The target is a probable phenylacetate degradation protein from Bacillales: MAQEELQLHEGLEATCWELLQQVTDPEIPVISMVEMGMIHKVRVEADVVHVEVLPTFVGCPALEIMKRNITEKLVEAEGINQVQVAFVYDPAWTSDRIALDARDKLKSFGIAPPPLDFKPGDTWEVACPYCDSPYTQMENLFGPAACRSILYCRHCKNPFEALKPIY

The starting design is a 78-residue helical minibinder: SRKLYNFLDYLLKEFKKAIDSSEDDFIRMIEDVARKNESMRYNRDVQMQLELLYAVAEMKQSRKAWFHQTEIAKHLLQ

Here is the predicted structure of the unmutated complex.
Amino acid sequence: MAQEELQLHEGLEATCWELLQQVTDPEIPVISMVEMGMIHKVRVEADVVHVEVLPTFVGCPALEIMKRNITEKLVEAEGINQVQVAFVYDPAWTSDRIALDARDKLKSFGIAPPPLDFKPGDTWEVACPYCDSPYTQMENLFGPAACRSILYCRHCKNPFEALKPIY
Amino acid sequence: SRKLYNFLDYLLKEFKKAIDSSEDDFIRMIEDVARKNESMRYNRDVQMQLELLYAVAEMKQSRKAWFHQTEIAKHLLQ
């Protein structure tokens, strides 16, 4: 590969990463797929972009929506005519992959962020995203989506959602 | 919580040998589970799990991911 062509691909790859920051999680619109840690690799070959996505805890409908949204966004870049999206399970997505600065966005949407460094044997303790009270209780393990649970804050009396720790 | 834990544990045991099965056999197992548990068909957590099993039936890698995530979910109920 000529040096000039390699540098063009590196610039186009960086453009793709910037565009992917604008592709939101279908279930959590305040968070990008990049912020969720779901974009594993982006590679450009000629006019084709290859994107590897690490699914969180998803069924087919959510995966196809993500694929469509990624494809539609990346074809906006000049020089890209085709996007290939692959869902990969190695490495496994973990909740520690969620960007630290995205955690306040989750709380603003009423979703308690998952704990960091959660290990087998740890107890999942959830603080209320509205008032930070630890006096919360689980109402449903499976909330509006498989990756989220529904809880109740006994202090401020609000129901809220939480993202499960995944290790 | 106790009921959901037991249901997830049951699913893990029933499907542990299904990872390598054909898609048709996997789907038949899902339908058998749904039939045997008809009294719970309006339970949201049960329906969610059956839907997830349908979604992963096509691909071996997706079935493995379901097992991993379901073990984690079961642990979170302890």

The site consists mostly of target loops, including P55–C60, Y89, F118–W124, L141–A146 and K164–Y167, alongside strand residues M138 and N140. All structures and outcomes here are computed predictions, not measurements, and real binding may differ. Each design is made from, and compared with, the best so far, called the incumbent.

## A73V

A73, on binder helix 4, only grazes target L141 and F142. Is it true that with A73V the binder no longer binds as well as the starting design? No, it is predicted to bind far better and becomes the incumbent. Valine rests against target F57, L141 and K164, probably filling space that alanine leaves empty. Binder D45 also gains contacts with target N140 and L141.

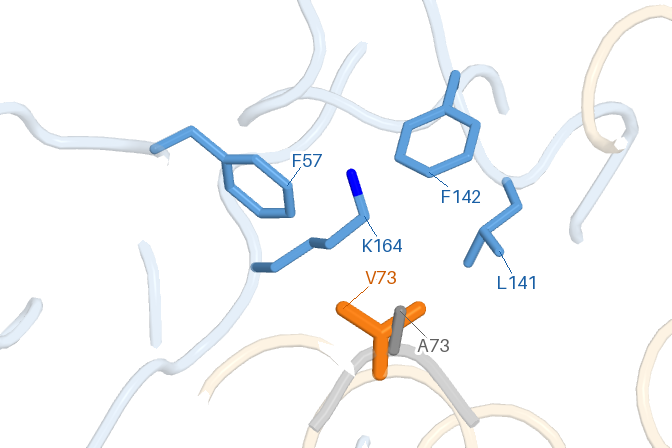
A73V beside target F57, L141, F142 and K164, with the old side chain gray, the new one orange and target residues blue. These views use one predicted model apiece and draw its polar contacts as dashes; the description keeps to bonds found in a majority of the models.

## Q49I

Q49, on binder helix 3, lies against target F142. Is Q49I an upgrade? No, it is a large predicted downgrade. No reliable bound arrangement emerges, so contacts cannot explain the loss.

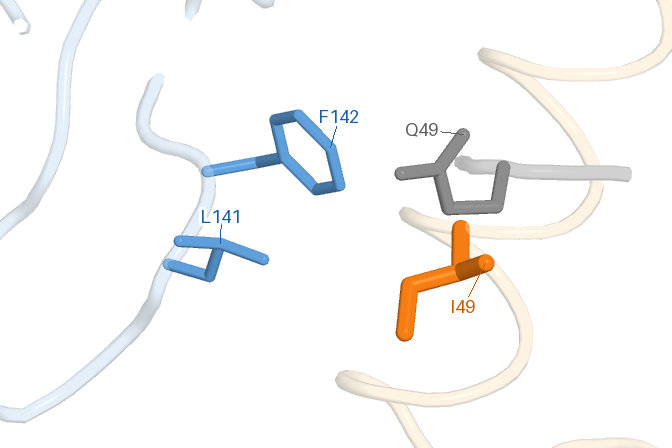
Q49I overlaid on the earlier pose, near target L141 and F142.

## S62A

S62, on binder helix 4, brushes target V58 and Y89. How does S62A affect binding? Predicted binding suffers greatly. The binder cannot be placed with confidence, and why so small a change matters is unclear.

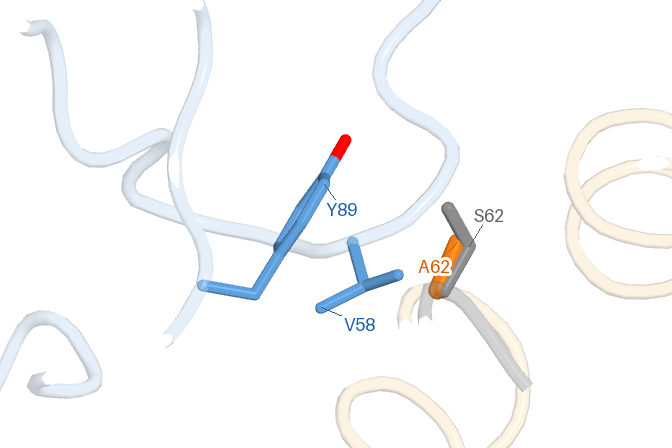
S62A overlaid on the earlier pose, near target V58 and Y89.

## L77Q

L77, near the end of binder helix 4, contacts target L141. Does L77Q leave the binder weaker than the incumbent? Yes, it is expected to bind far less well. Its placement becomes uncertain, perhaps because a polar amide is a poor partner for the target's leucine.

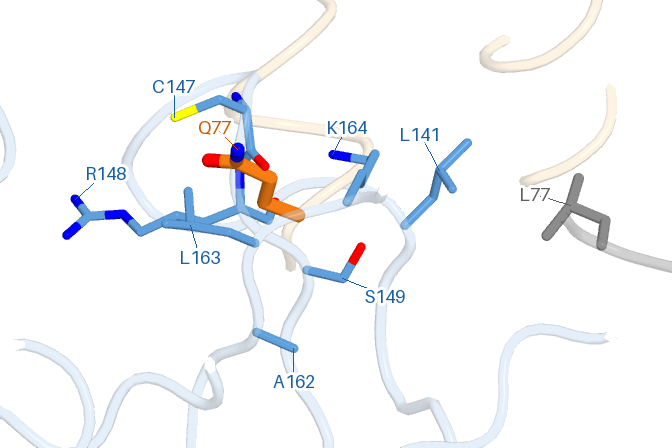
L77Q overlaid on the earlier pose, near target residues including L141 and K164.

## W66L

W66, on binder helix 4, skims target V58. Is W66L an upgrade? Yes, it is a predicted upgrade and is carried forward. Leucine settles against V58, suggesting that the smaller side chain fits this loop better. Binder S62 gains contact with target Y89, while binder R44 and Q49 loosen from target G143 and F142, respectively.

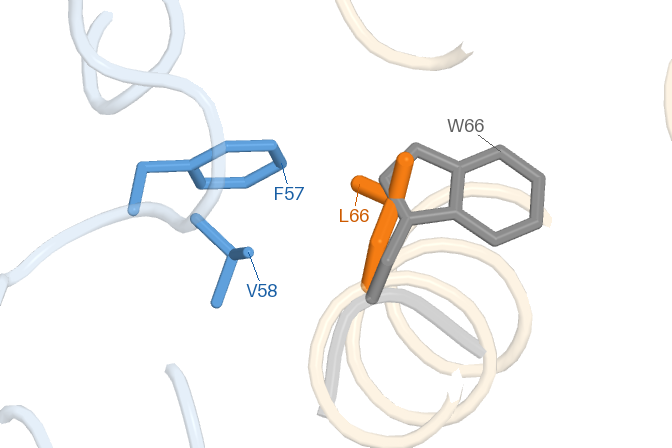
W66L beside target F57 and V58.

## I72S

I72, on binder helix 4, lies across target I166 and Y167. What is the effect of I72S? It is strongly unfavourable for modelled binding. Serine keeps Y167 but loses I166, and is probably too small and polar to cover this hydrophobic pair.

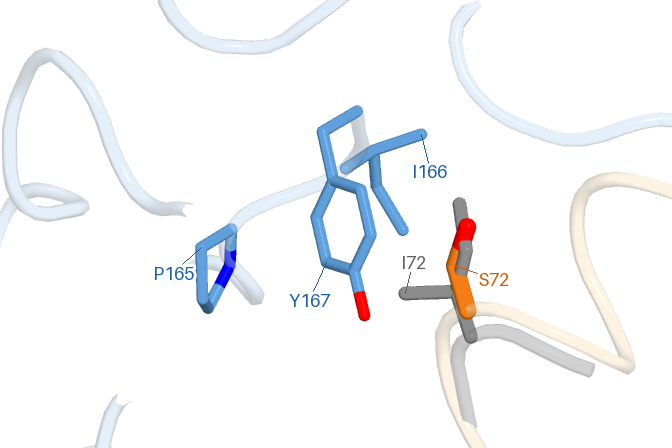
I72S beside target P165, I166 and Y167.

## V73E

Binder V73 sits among target F57, L141 and K164. Is it true that V73E falls short of the incumbent? Yes, predicted binding is far weaker, with no dependable placement. Burying a charge against F57 and L141 likely costs more than the nearby lysine can repay.

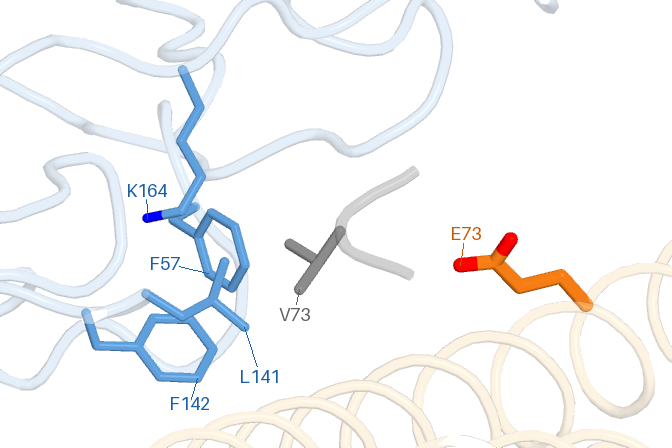
V73E overlaid on the earlier pose, near target F57, L141, F142 and K164.

## L52H

L52, on binder helix 3, touches target F57, G59, F142 and A146. Is L52H an upgrade? No, it is a predicted downgrade. Histidine hydrogen-bonds to the backbone of target G143 and P144, but both it and binder A55 lose target G59. The new bonds apparently do not make up for leucine's nonpolar fit.

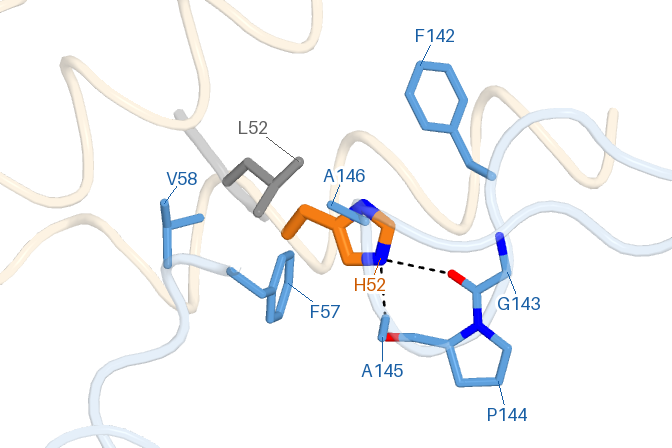
L52H beside target F57, V58 and F142–A146.

## L76W

L76, on binder helix 4, nestles among target F118, W124, K164 and P165. What does L76W do to binding? Computed binding suffers greatly. Tryptophan keeps those neighbours and adds target L141, but binder V73 loses target F57 and binder L77 loses L141. The bulky ring may crowd them out of position.

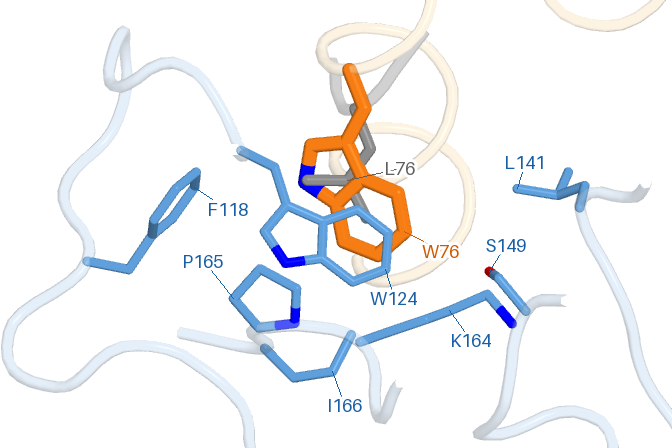
L76W among target residues including F118, W124, L141, K164 and P165.

## L77V

Binder L77 leans on target L141. Is it true that L77V binds less well than the incumbent? No, it is predicted to bind about as well, and the incumbent stays. Valine still reaches L141. Taken with the glutamine result, this suggests that hydrophobicity matters more here than length.

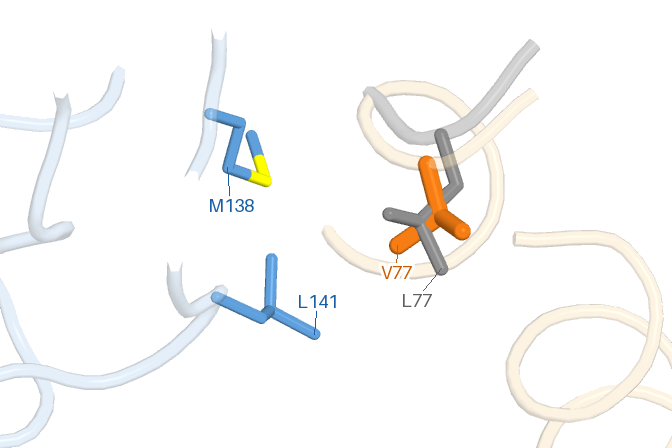
L77V beside target M138 and L141.

## M48L

M48, on binder helix 3, rests on target F142. Is M48L an upgrade? No, it is a sideways move in predicted binding and is not kept. Leucine retains F142 and adds target A146, so either medium-sized hydrophobic residue seems to serve.

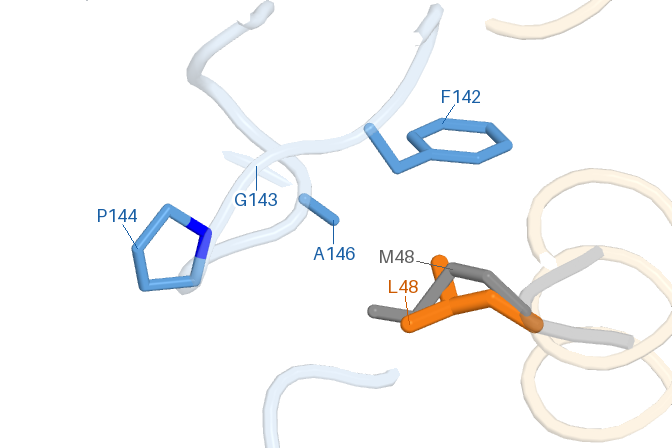
M48L beside target F142, G143, P144 and A146.

## L8M

L8, on binder helix 1, has only glancing contact with target L141 in the incumbent. What is the effect of L8M? Predicted binding is essentially unaltered, and leucine stays. Methionine makes no consistent target contact, so this position probably contributes little directly.

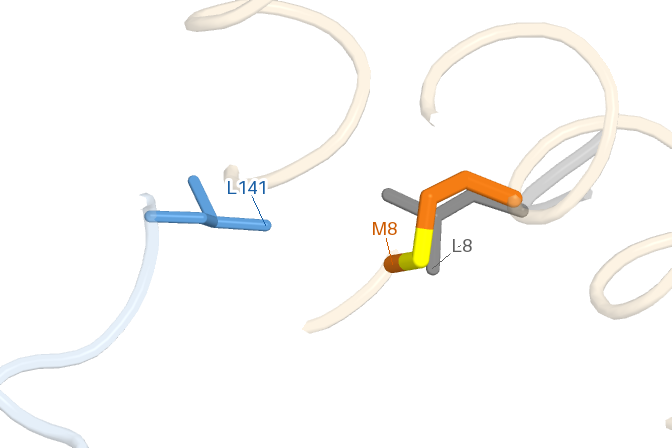
L8M beside target L141.

## L76E

Binder L76 is surrounded by target F118, W124, K164 and P165. Does L76E leave the binder weaker than the incumbent? Yes, it is expected to bind far less well. No convincing complex forms in the model, plausibly because glutamate must shed water to enter a largely nonpolar pocket.

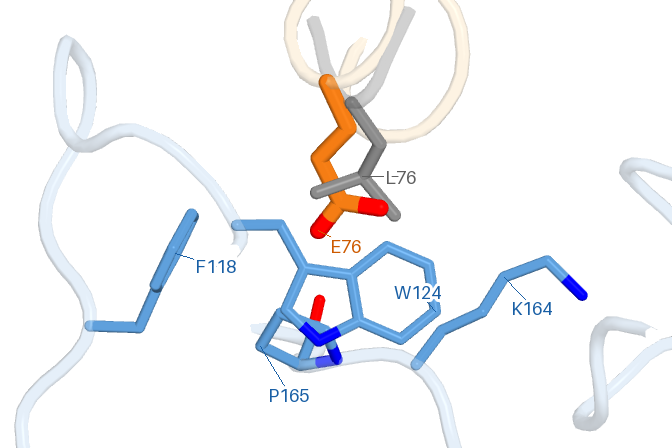
L76E overlaid on the earlier pose, near target F118, W124, K164 and P165.

## Q49I+S62A+T70L

In the incumbent, binder Q49 grazes target F142, binder S62 contacts target Y89, and T70 on binder helix 4 has no regular target partner. Is Q49I+S62A+T70L an upgrade? Yes, predicted binding improves, and all three mutations are carried forward.

Binder I49 now lies against target F142, A62 keeps target Y89, and L70 brushes target F57 and F142. Binder L66 also reaches F57, while binder L52 loses F142. A broader nonpolar face may explain the gain. Q49I and S62A each fare badly alone, but those designs lack W66L as well as T70L, so no single mutation can take the credit.

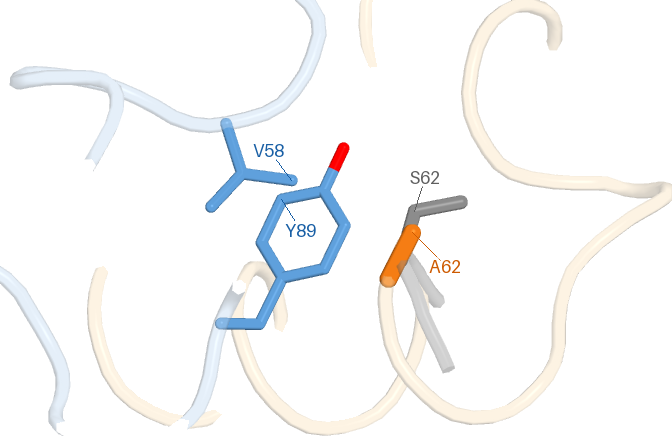
S62A beside target V58 and Y89.

## R44Y

R44, on binder helix 3, has no lasting target contact in the incumbent. How does R44Y affect binding? The predicted effect is neutral, and arginine stays. Tyrosine meets target F142 and hydrogen-bonds to the backbone of target G143. Why these contacts bring no gain is unclear.

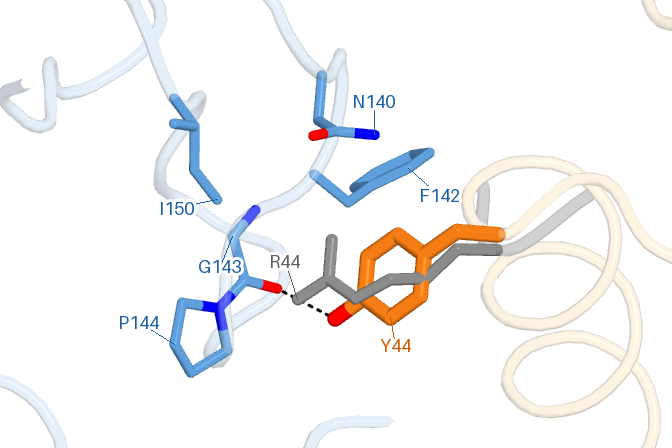
R44Y beside target N140, F142, G143, P144 and I150.

## I72E

Binder I72 covers target I166 and Y167. Is it true that I72E falls short of the incumbent? Yes, modelled binding is far weaker. Glutamate holds neither partner, and binder L77 loses target L141. As with serine, a polar side chain seems unable to replace the hydrophobic cover.

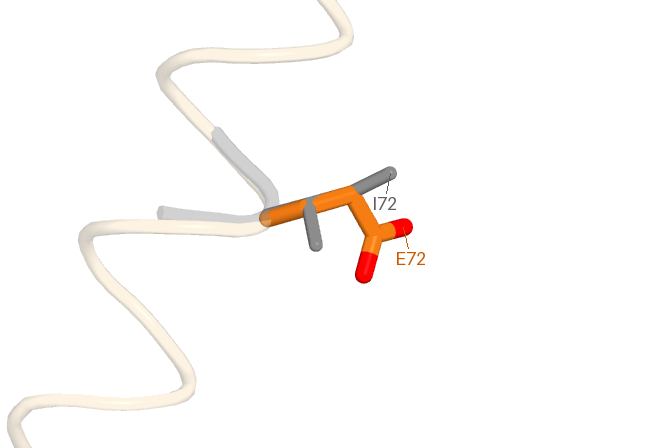
I72E, with the old binder overlaid on the new pose and no target residue drawn.

## L66R

Binder L66 sits against target F57 and V58. Is L66R an upgrade? No, it is a large predicted downgrade. Arginine trades that packing for hydrogen bonds to the same residues' backbone. Binder L52 and A55 lose target G59, and binder A65 loses V58, suggesting that the long, charged side chain disturbs the fit along this loop.

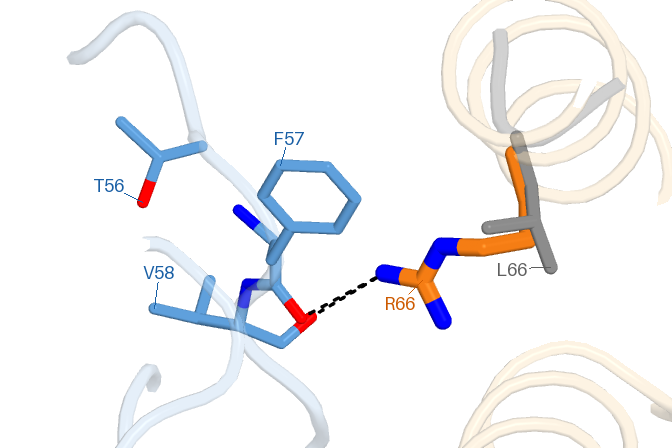
L66R beside target T56, F57 and V58.

## D45Y+M48W+I49V

On binder helix 3, D45, M48 and I49 all touch target F142. D45 also contacts target N140 and L141 and hydrogen-bonds to the backbone of L141 and F142. What is the effect of D45Y+M48W+I49V? Predicted binding suffers greatly.

Binder Y45 keeps only target F142, W48 spreads onto target A145 and A146, and V49 has no stable partner. The larger rings may unseat the helix, but the loss cannot be assigned to any one mutation.

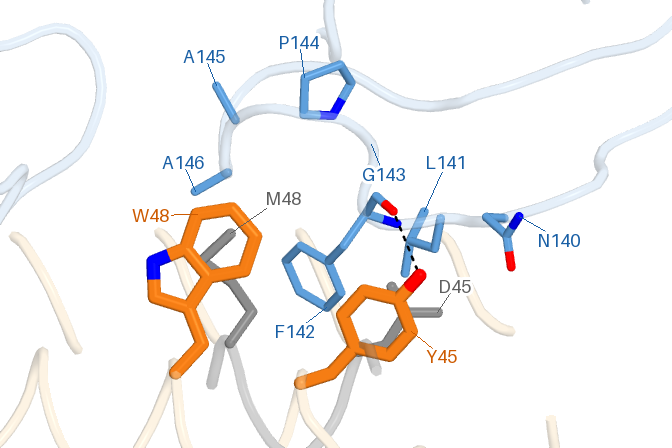
D45Y and M48W beside target N140–A146.

## What does this target want?

The best design overall carries Q49I+S62A+W66L+T70L+A73V and is predicted to bind far better than the start, with a confidently modelled interface. Its sequence is: SRKLYNFLDYLLKEFKKAIDSSEDDFIRMIEDVARKNESMRYNRDVQMILELLYAVAEMKQARKALFHQLEIVKHLLQ

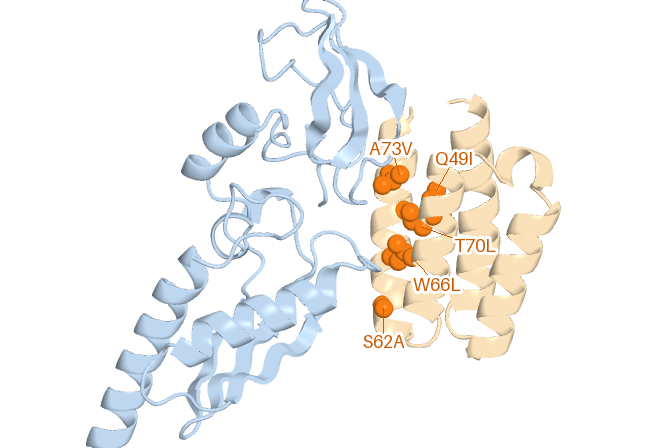
The final complex, with the target pale blue, the binder pale orange and side chains that differ from the start as orange spheres.

The predictions favour medium-sized hydrophobic side chains along binder helix 4: L66 against target F57 and V58, I72 against target I166 and Y167, V73 among target F57, L141 and K164, and L76 in the pocket by target F118 and W124. Leucine or valine at binder position 77 suits target L141.

On binder helix 3, they favour leucine over histidine at 52 and accept methionine or leucine at 48. The best design also keeps hydrogen bonds from binder D45, H68, Q69 and H75 to the target backbone, though none of these residues is tested alone. Binder I49, A62 and L70 are supported only as a group, alongside L66.

The predictions argue against polar or charged replacements at the hydrophobic anchors, against alanine at binder position 73, and against tryptophan at 66 or 76. They favour side chains that fit while preserving their neighbours' packing over those that simply add hydrogen bonds or bulk.